The starting design is a nanobody modelled against NusB, a transcription antitermination protein from Negativicoccus succinicivorans.

Target: MTRRQARIQALQLLYSHEINPEAEKSVLPDQESSGHDEYAQKIITAVDQNQTAIDVLINRYSKNWNTAQMNKVDLVLLRMAIAESKYIEDEELTPAIIINEALDLTRQYSTDEAVRFVNGVLDAAMKDS

Starting nanobody: QVQLQESGGGLVQAGGSLRLSCAASGRTISDYTMGWFRQAPGKEREFVAAVAASGSLRYNADSVKGRFTISRDNAKNTVSLQMNSLKPEDTAVYYCAAIGFDVEARGMQHYWGQGTQVTVSS

Predicted structure:
Amino acid sequence: MTRRQARIQALQLLYSHEINPEAEKSVLPDQESSGHDEYAQKIITAVDQNQTAIDVLINRYSKNWNTAQMNKVDLVLLRMAIAESKYIEDEELTPAIIINEALDLTRQYSTDEAVRFVNGVLDAAMKDS
Amino acid sequence: QVQLQESGGGLVQAGGSLRLSCAASGRTISDYTMGWFRQAPGKEREFVAAVAASGSLRYNADSVKGRFTISRDNAKNTVSLQMNSLKPEDTAVYYCAAIGFDVEARGMQHYWGQGTQVTVSS
């Protein structure tokens, strides 16, 4: 599984919870995985463990659209990218790579208008501390 | 567009087990994340579990962790929920969901089945 495919799986899985986000959640270990899903699990774990801090950053830089009012696809994409930037240690993850990957997914799974929004929030959030 | 039909609900005593099944038609589930949700009387529909298209990456609500197992069979176009150690608070209508990209809608969509009743008696 490529890192792009891992991000797509993480996006769909995290989105499935955001449809009705009342329940607490966790990721089950893949008992028969060859390790292909490992990066998707890292993303999901980083989002789940740090969601409050991530959402603070999102709310700070997303003007009048807090996380409760935001399009759910855009919200999950923002959480994933911030989690990759701040909570996953990997020498191959640069801000430019993370932002470009998030924008590609935004173009595929959300709207063209969302691309500008996601770009602006990520640029500011990744520069914050 | 994908159509979903749940089966396997019923009445079971606390501590018992039940296996739900969801048959998909109209489209293959191979590109969808598949999930189970539930709705108890007077409550909003809540997430229970999901499994990625690969079949190996799973996500469970904390309230069912260790008791419920989601699985999928892409060849049969089905998703299942094995429910063990059932409690009265698990009583709800259980809904199958398919989540993924929809070319017509040009974005992320989710689709619901009709639901199947699970009742856990003490």

The nanobody's CDR2 lies against the target's Leu13, Asp37 and Ile44, while CDR3 covers target Tyr15 and Tyr109. CDR1 hydrogen-bonds to target Gln12, and the framework meets target Ile19 and the stretch from Glu24 to Leu28. Numbering is sequential along each chain, not by an antibody scheme. Every structure and outcome here is computed, and none is measured. The starting design is the first lead.

## Mutant 1: CDR2

Would one expect Leu57 to Phe to bind less well than the current lead? Yes, far weaker binding is predicted. Leu57 nestles against target Leu13, Asp37, Gln41 and Ile44, and with Phe the binder has no reliable placement. The rigid ring may be too bulky here.

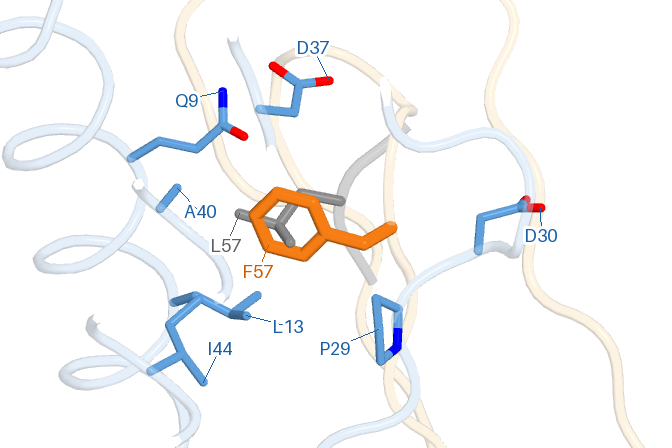
Leu57 to Phe near target Leu13, Asp37 and Ile44, with the old side chain gray, the new one orange and target residues blue. The close-ups each come from a single predicted structure, whose polar contacts are dashed; only those that persist from model to model count as bonds in the text.

## Mutant 2: CDR2 and CDR3

Do Ala50 to Gln, Ser54 to Leu, Ser56 to Asn and His110 to Tyr improve on the current lead? No, they are a large predicted step backward, with no dependable pose. Both serines hydrogen-bond to target Asp37, and Ser54 also to target Gln9. Leucine's side chain cannot do this, though any of the changes could be responsible.

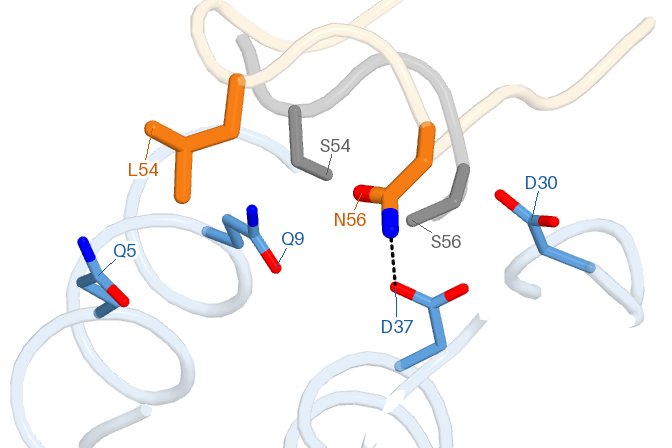
Ser54 to Leu and Ser56 to Asn near target Gln9 and Asp37.

## Mutant 3: CDR2

Suppose Tyr59 becomes Phe: is this a poorer binder? Yes, a much poorer one is predicted, and its position is uncertain. Tyr59 lies among target Leu13, Leu14, Val27 and Ile44 and hydrogen-bonds to target Asp48. Phe lacks only the hydroxyl, suggesting that this bond anchors the ring.

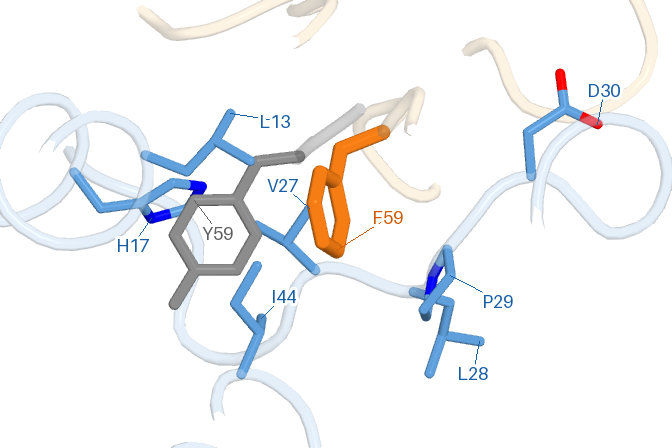
Tyr59 to Phe among target Leu13, Val27 and Ile44.

## Mutant 4: CDR2 and CDR3

Do Ala53 to Pro and His110 to Val weaken the interaction? No, it is predicted to tighten, and both are carried forward. Pro53 rests on target Gln9, where alanine has no steady contact. Val110 gives up histidine's hydrogen bond to target Tyr15 but stays against the greasy target Ile19, which binder Ile99 now reaches too. Binder Met108 loses its backbone bond to target Tyr109. The credit cannot be divided between the changes.

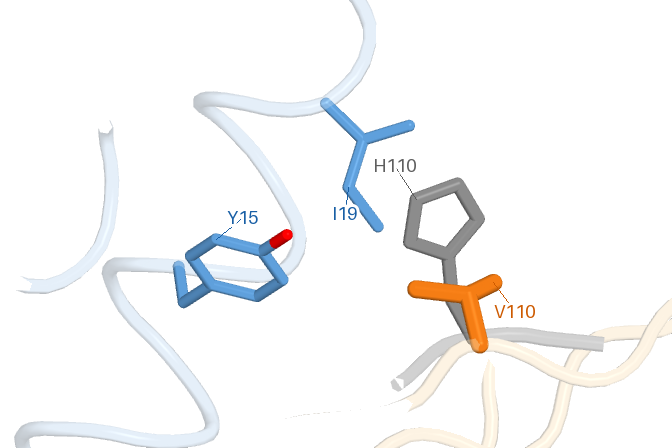
His110 to Val beside target Tyr15 and Ile19.

## Mutant 5: CDR3

Would Phe101 to Leu be expected to bind less well? No, better binding is predicted, and this becomes the current lead. Both side chains lean on target Gln108 and Tyr109, but binder Met108 regains its backbone bond to Tyr109. Removing the ring may let the loop settle.

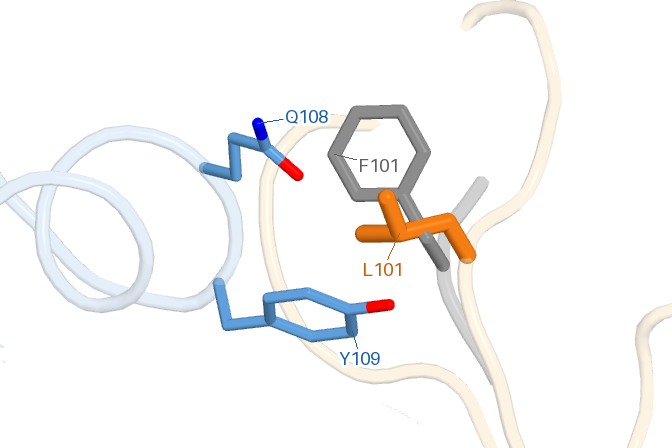
Phe101 to Leu beside target Gln108 and Tyr109.

## Mutant 6: CDR2

Is Arg58 to Lys an improvement? No, the prediction is roughly equal, so it is not adopted. Both positively charged residues only graze target Leu13 and Pro29 in these models, leaving little to gain or lose.

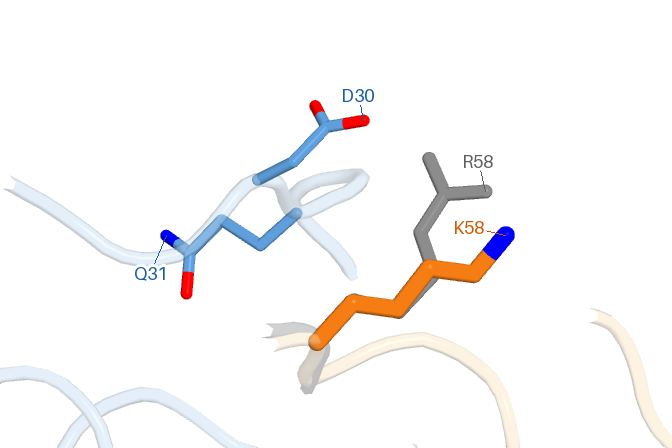
Arg58 to Lys near target Asp30 and Gln31.

## Mutant 7: CDR1

Suppose Tyr32 becomes Gly: does predicted binding suffer? Yes, a poorer binder is expected. Either residue merely brushes target Gln12, yet binder Ser54 loses its hydrogen bond to target Gln9, and CDR3 loosens from target Tyr109. The tyrosine may brace the binder's own loops.

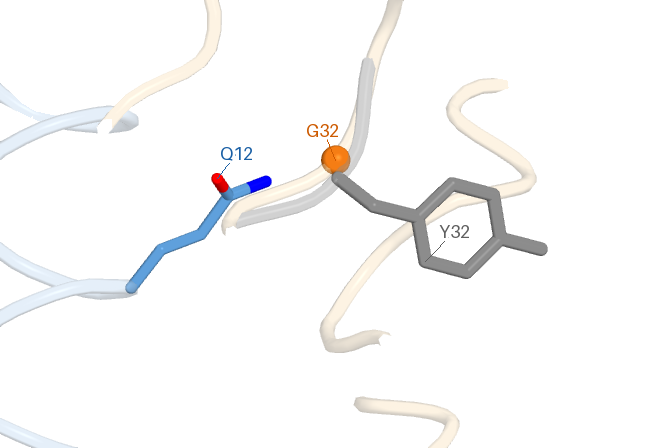
Tyr32 to Gly near target Gln12.

## Mutant 8: CDR2 and CDR3

Do Leu57 to Arg and Gly107 to Trp weaken the interaction? Yes, greatly, in a prediction that finds no settled pose. Leu57 sits against target Asp37 and Gln41, while Gly107 skims target Gln108 and Tyr109. Either larger side chain could crowd the interface.

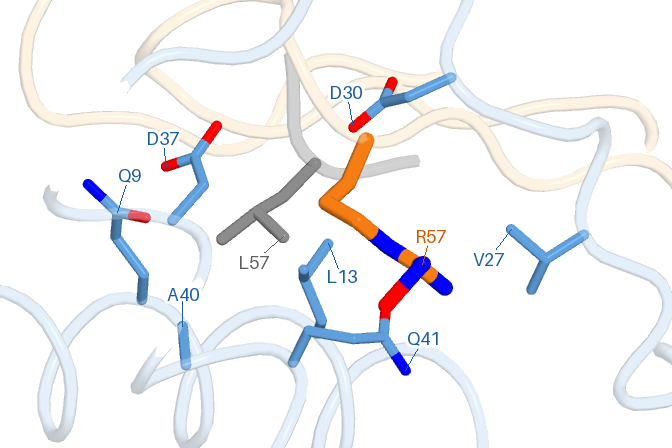
Leu57 to Arg near target Asp37 and Gln41.

## Mutant 9: CDR3

Is weaker binding predicted for Leu101 to Arg with Arg106 to Gly? No, comparable binding is expected, and the lead stands. Arg101 keeps leucine's contacts with target Gln108 and Tyr109 and adds a hydrogen bond to the Gln108 backbone, without evident benefit. Neither residue at binder position 106 holds the target steadily.

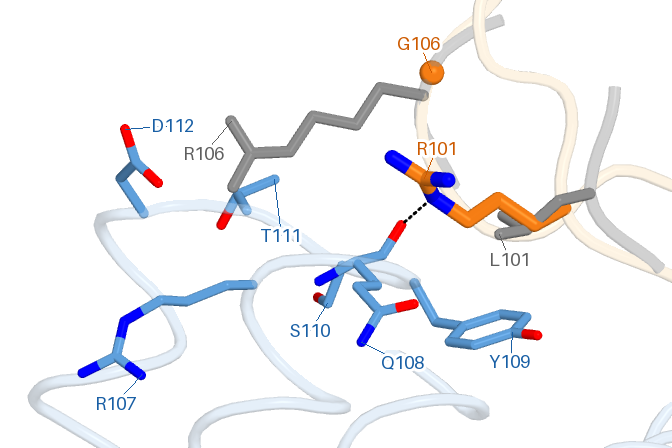
Leu101 to Arg and Arg106 to Gly near target Gln108 and Tyr109.

## Mutant 10: CDR2 and CDR3

Do Val51 to Tyr, Leu57 to Trp, Arg58 to Ala and Ile99 to Leu make a better binder? No, a far worse one is predicted, with no trustworthy placement. Trp57 again puts bulk beside target Asp37, and Leu99 reshapes a side chain that covers target Tyr15, Ser16 and Ile19. No single cause can be picked out.

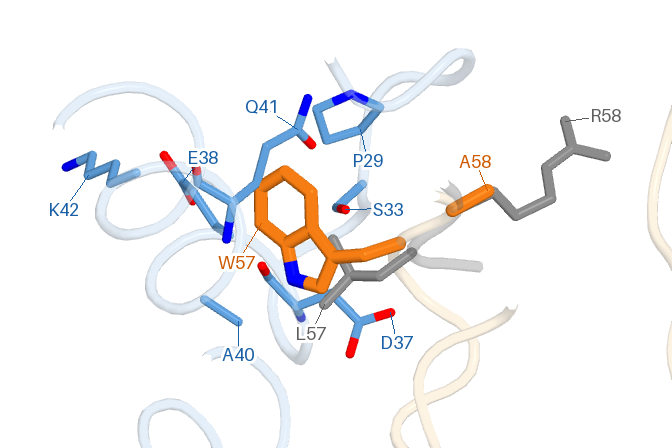
Leu57 to Trp and Arg58 to Ala, laid onto the earlier design's pose, near target Pro29, Asp37 and Gln41.

## Mutant 11: CDR1

Suppose Asp31 becomes Gln: is the binder poorer? No, it is predicted to be about as good, and Asp31 stays. Both residues bond to target Gln12 through their backbone, so the side chain probably matters little.

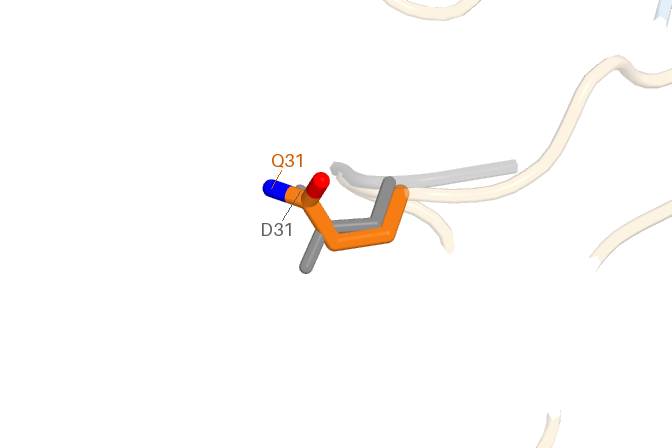
Asp31 to Gln, with no target residue close enough to draw.

## Mutant 12: all three loops

Do Tyr32 to Asn, Ala50 to Phe, Arg106 to Trp and Met108 to Lys weaken the interaction? Yes, a severe weakening is predicted, and the pose is unresolved. Met108 fills a largely hydrophobic patch formed by target Leu11, Tyr15, Val73 and Tyr109. Burying a charge there is probably costly, although the other changes may contribute.

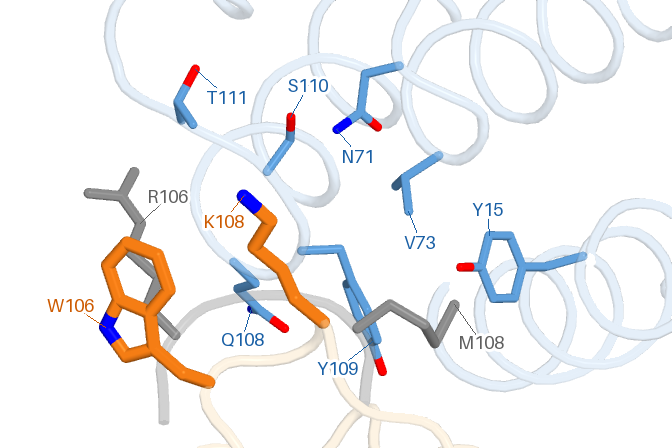
Met108 to Lys and Arg106 to Trp, laid onto the earlier design's pose, near target Tyr15, Val73 and Tyr109.

## Mutant 13: CDR2 and CDR3

Would one expect Leu57 to Ser, Arg58 to Lys, Val103 to Glu and Arg106 to Gly to reduce binding? No, better binding is expected, and all four enter the current lead. Ser57 trades leucine's packing for side-chain and backbone hydrogen bonds to target Asp37, while binder Ser56 loses its own bond there. Lys58 pairs backbones with target Leu28, and binder Arg45 gains a hydrogen bond to target Asn20. Binder positions 103 and 106 make no steady contact. A small hydroxyl suits the acidic neighbour, making Ser57 a plausible contributor, but it is not tested alone.

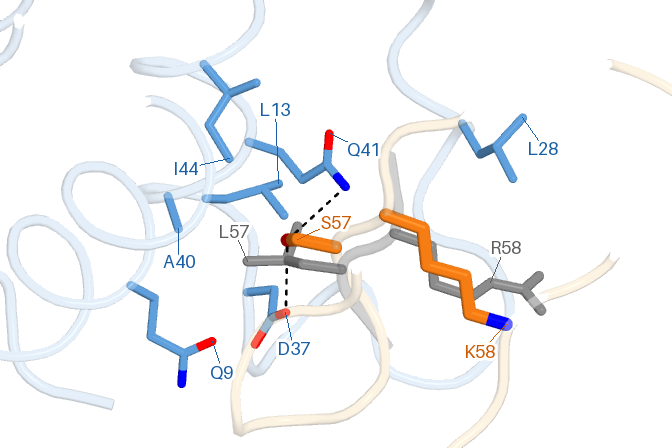
Leu57 to Ser and Arg58 to Lys near target Leu28 and Asp37.

## Mutant 14: CDR2 and CDR3

Are Pro53 to Tyr, Ser54 to Asp, Lys58 to Leu and Gly107 to Ala an improvement? No, they are predicted to be a major setback, leaving no credible pose. Pro53 and Ser54 both engage target Gln9, and Asp54 would put a negative charge where serine bonds to target Asp37. Repulsion is one possible cause among several.

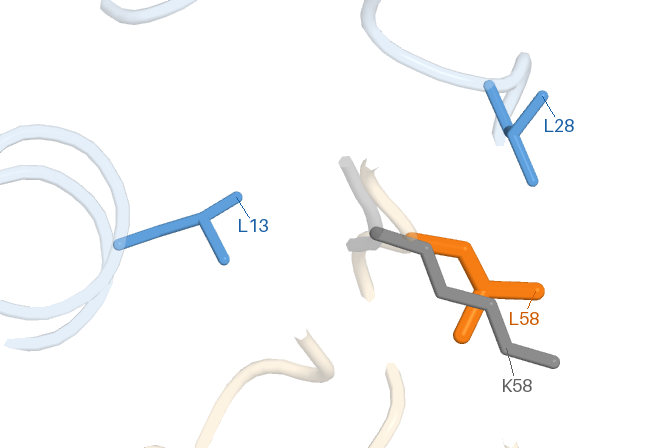
Lys58 to Leu, laid onto the earlier design's pose, near target Leu13 and Leu28.

## Mutant 15: CDR2

Suppose Ser56 becomes Arg and Lys58 becomes Thr: is the binder poorer? Yes, much poorer by prediction. Despite its positive charge, Arg56 leaves target Asp37 and only grazes target Ser34 and His36. The backbone bond at binder position 58 moves from target Leu28 to Asp30, and bonds to target Gln9 and Asn20 disappear. Together the changes seem to shift CDR2 out of register.

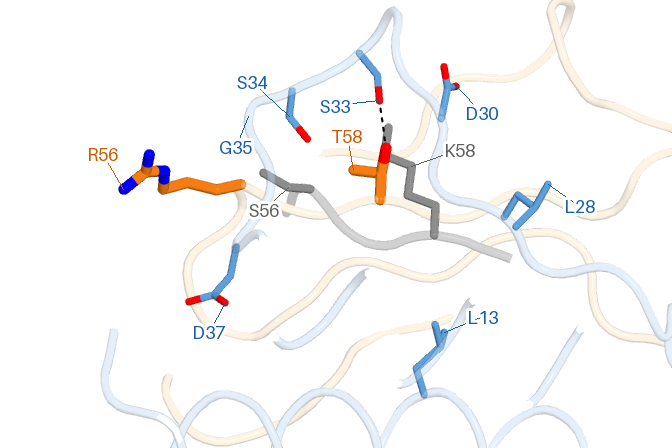
Ser56 to Arg and Lys58 to Thr near target Leu28, Asp30, Ser34 and Asp37.

## Mutant 16: CDR2 and CDR3

Do Ser54 to Leu and Gly100 to Gln weaken the interaction? Yes, the predicted loss is large, with no firm placement. Leu54 removes the hydroxyl that bonds to target Gln9 and Asp37, while Gln100 adds bulk close to target Gln12 and Tyr109. Either could explain the result.

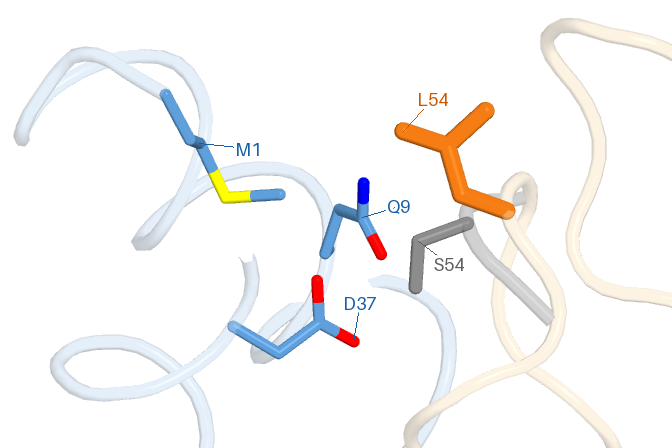
Ser54 to Leu, laid onto the earlier design's pose, near target Gln9 and Asp37.

## Mutant 17: CDR3

Would Gly107 to Trp alone be expected to bind less well? Yes, far weaker binding is predicted, and no convincing pose emerges. Glycine passes close to target Gln108 and Tyr109, where tryptophan may clash or distort the loop. This change could account for mutant 8, so Arg57 cannot be judged from that pair.

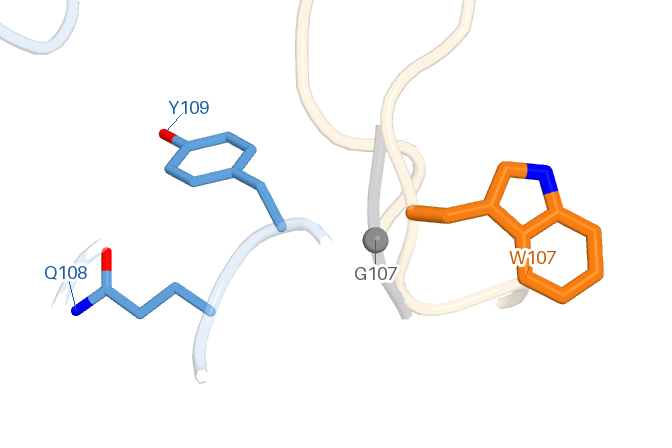
Gly107 to Trp beside target Gln108 and Tyr109.

## Mutant 18: CDR2 and CDR3

Do Tyr59 to Ile and Met108 to Ile improve on the current lead? No, they are a long step backward in the prediction. Ile59 keeps only target Leu13 and Val27 from tyrosine's broad footprint and loses the bond to target Asp48. Ile108 no longer reaches target Leu11 or Gln12. Both sites appear underfilled, though their effects cannot be separated.

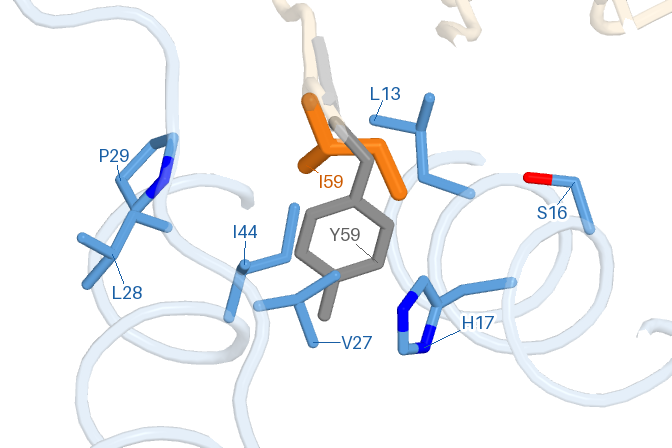
Tyr59 to Ile among target Leu13, His17, Val27 and Ile44.

## What this target wants

The best design is mutant 13, with a confidently modelled interface and far better predicted binding than the start. It carries Pro53, Ser57, Lys58, Leu101, Glu103, Gly106 and Val110.

Final nanobody: QVQLQESGGGLVQAGGSLRLSCAASGRTISDYTMGWFRQAPGKEREFVAAVAPSGSSKYNADSVKGRFTISRDNAKNTVSLQMNSLKPEDTAVYYCAAIGLDEEAGGMQVYWGQGTQVTVSS

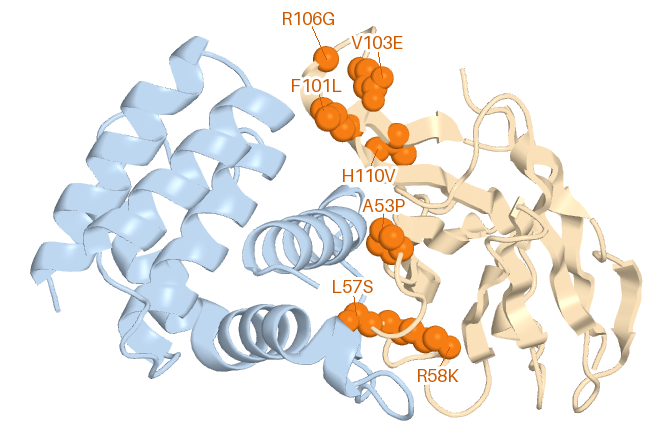
The final complex, with the target pale blue, the binder pale orange and side chains that differ from the start as orange spheres.

The predictions favor tyrosine at binder position 59, with its ring against target Leu13 and Ile44 and its hydroxyl on target Asp48. They also favor small polar side chains at binder positions 54, 56 and 57 around target Asp37, and a long, uncharged Met108 against target Tyr15 and Tyr109, although that evidence comes mostly from combined changes.

In the best model, binder Ile99, Val110, Phe37 and Trp112 give target Ile19 a hydrophobic cover. Binder Thr33 holds target Gln12, and the backbones of binder residues 58, 60 and 62 pair with target Leu28, Ser26 and Glu24. Leucine is preferred to phenylalanine at binder position 101, where arginine also appears tolerated.

The clearest things to avoid, according to the predictions, are removing the Tyr59 hydroxyl, placing a bulky ring at binder position 57 or 107, and reducing binder Tyr32 to glycine.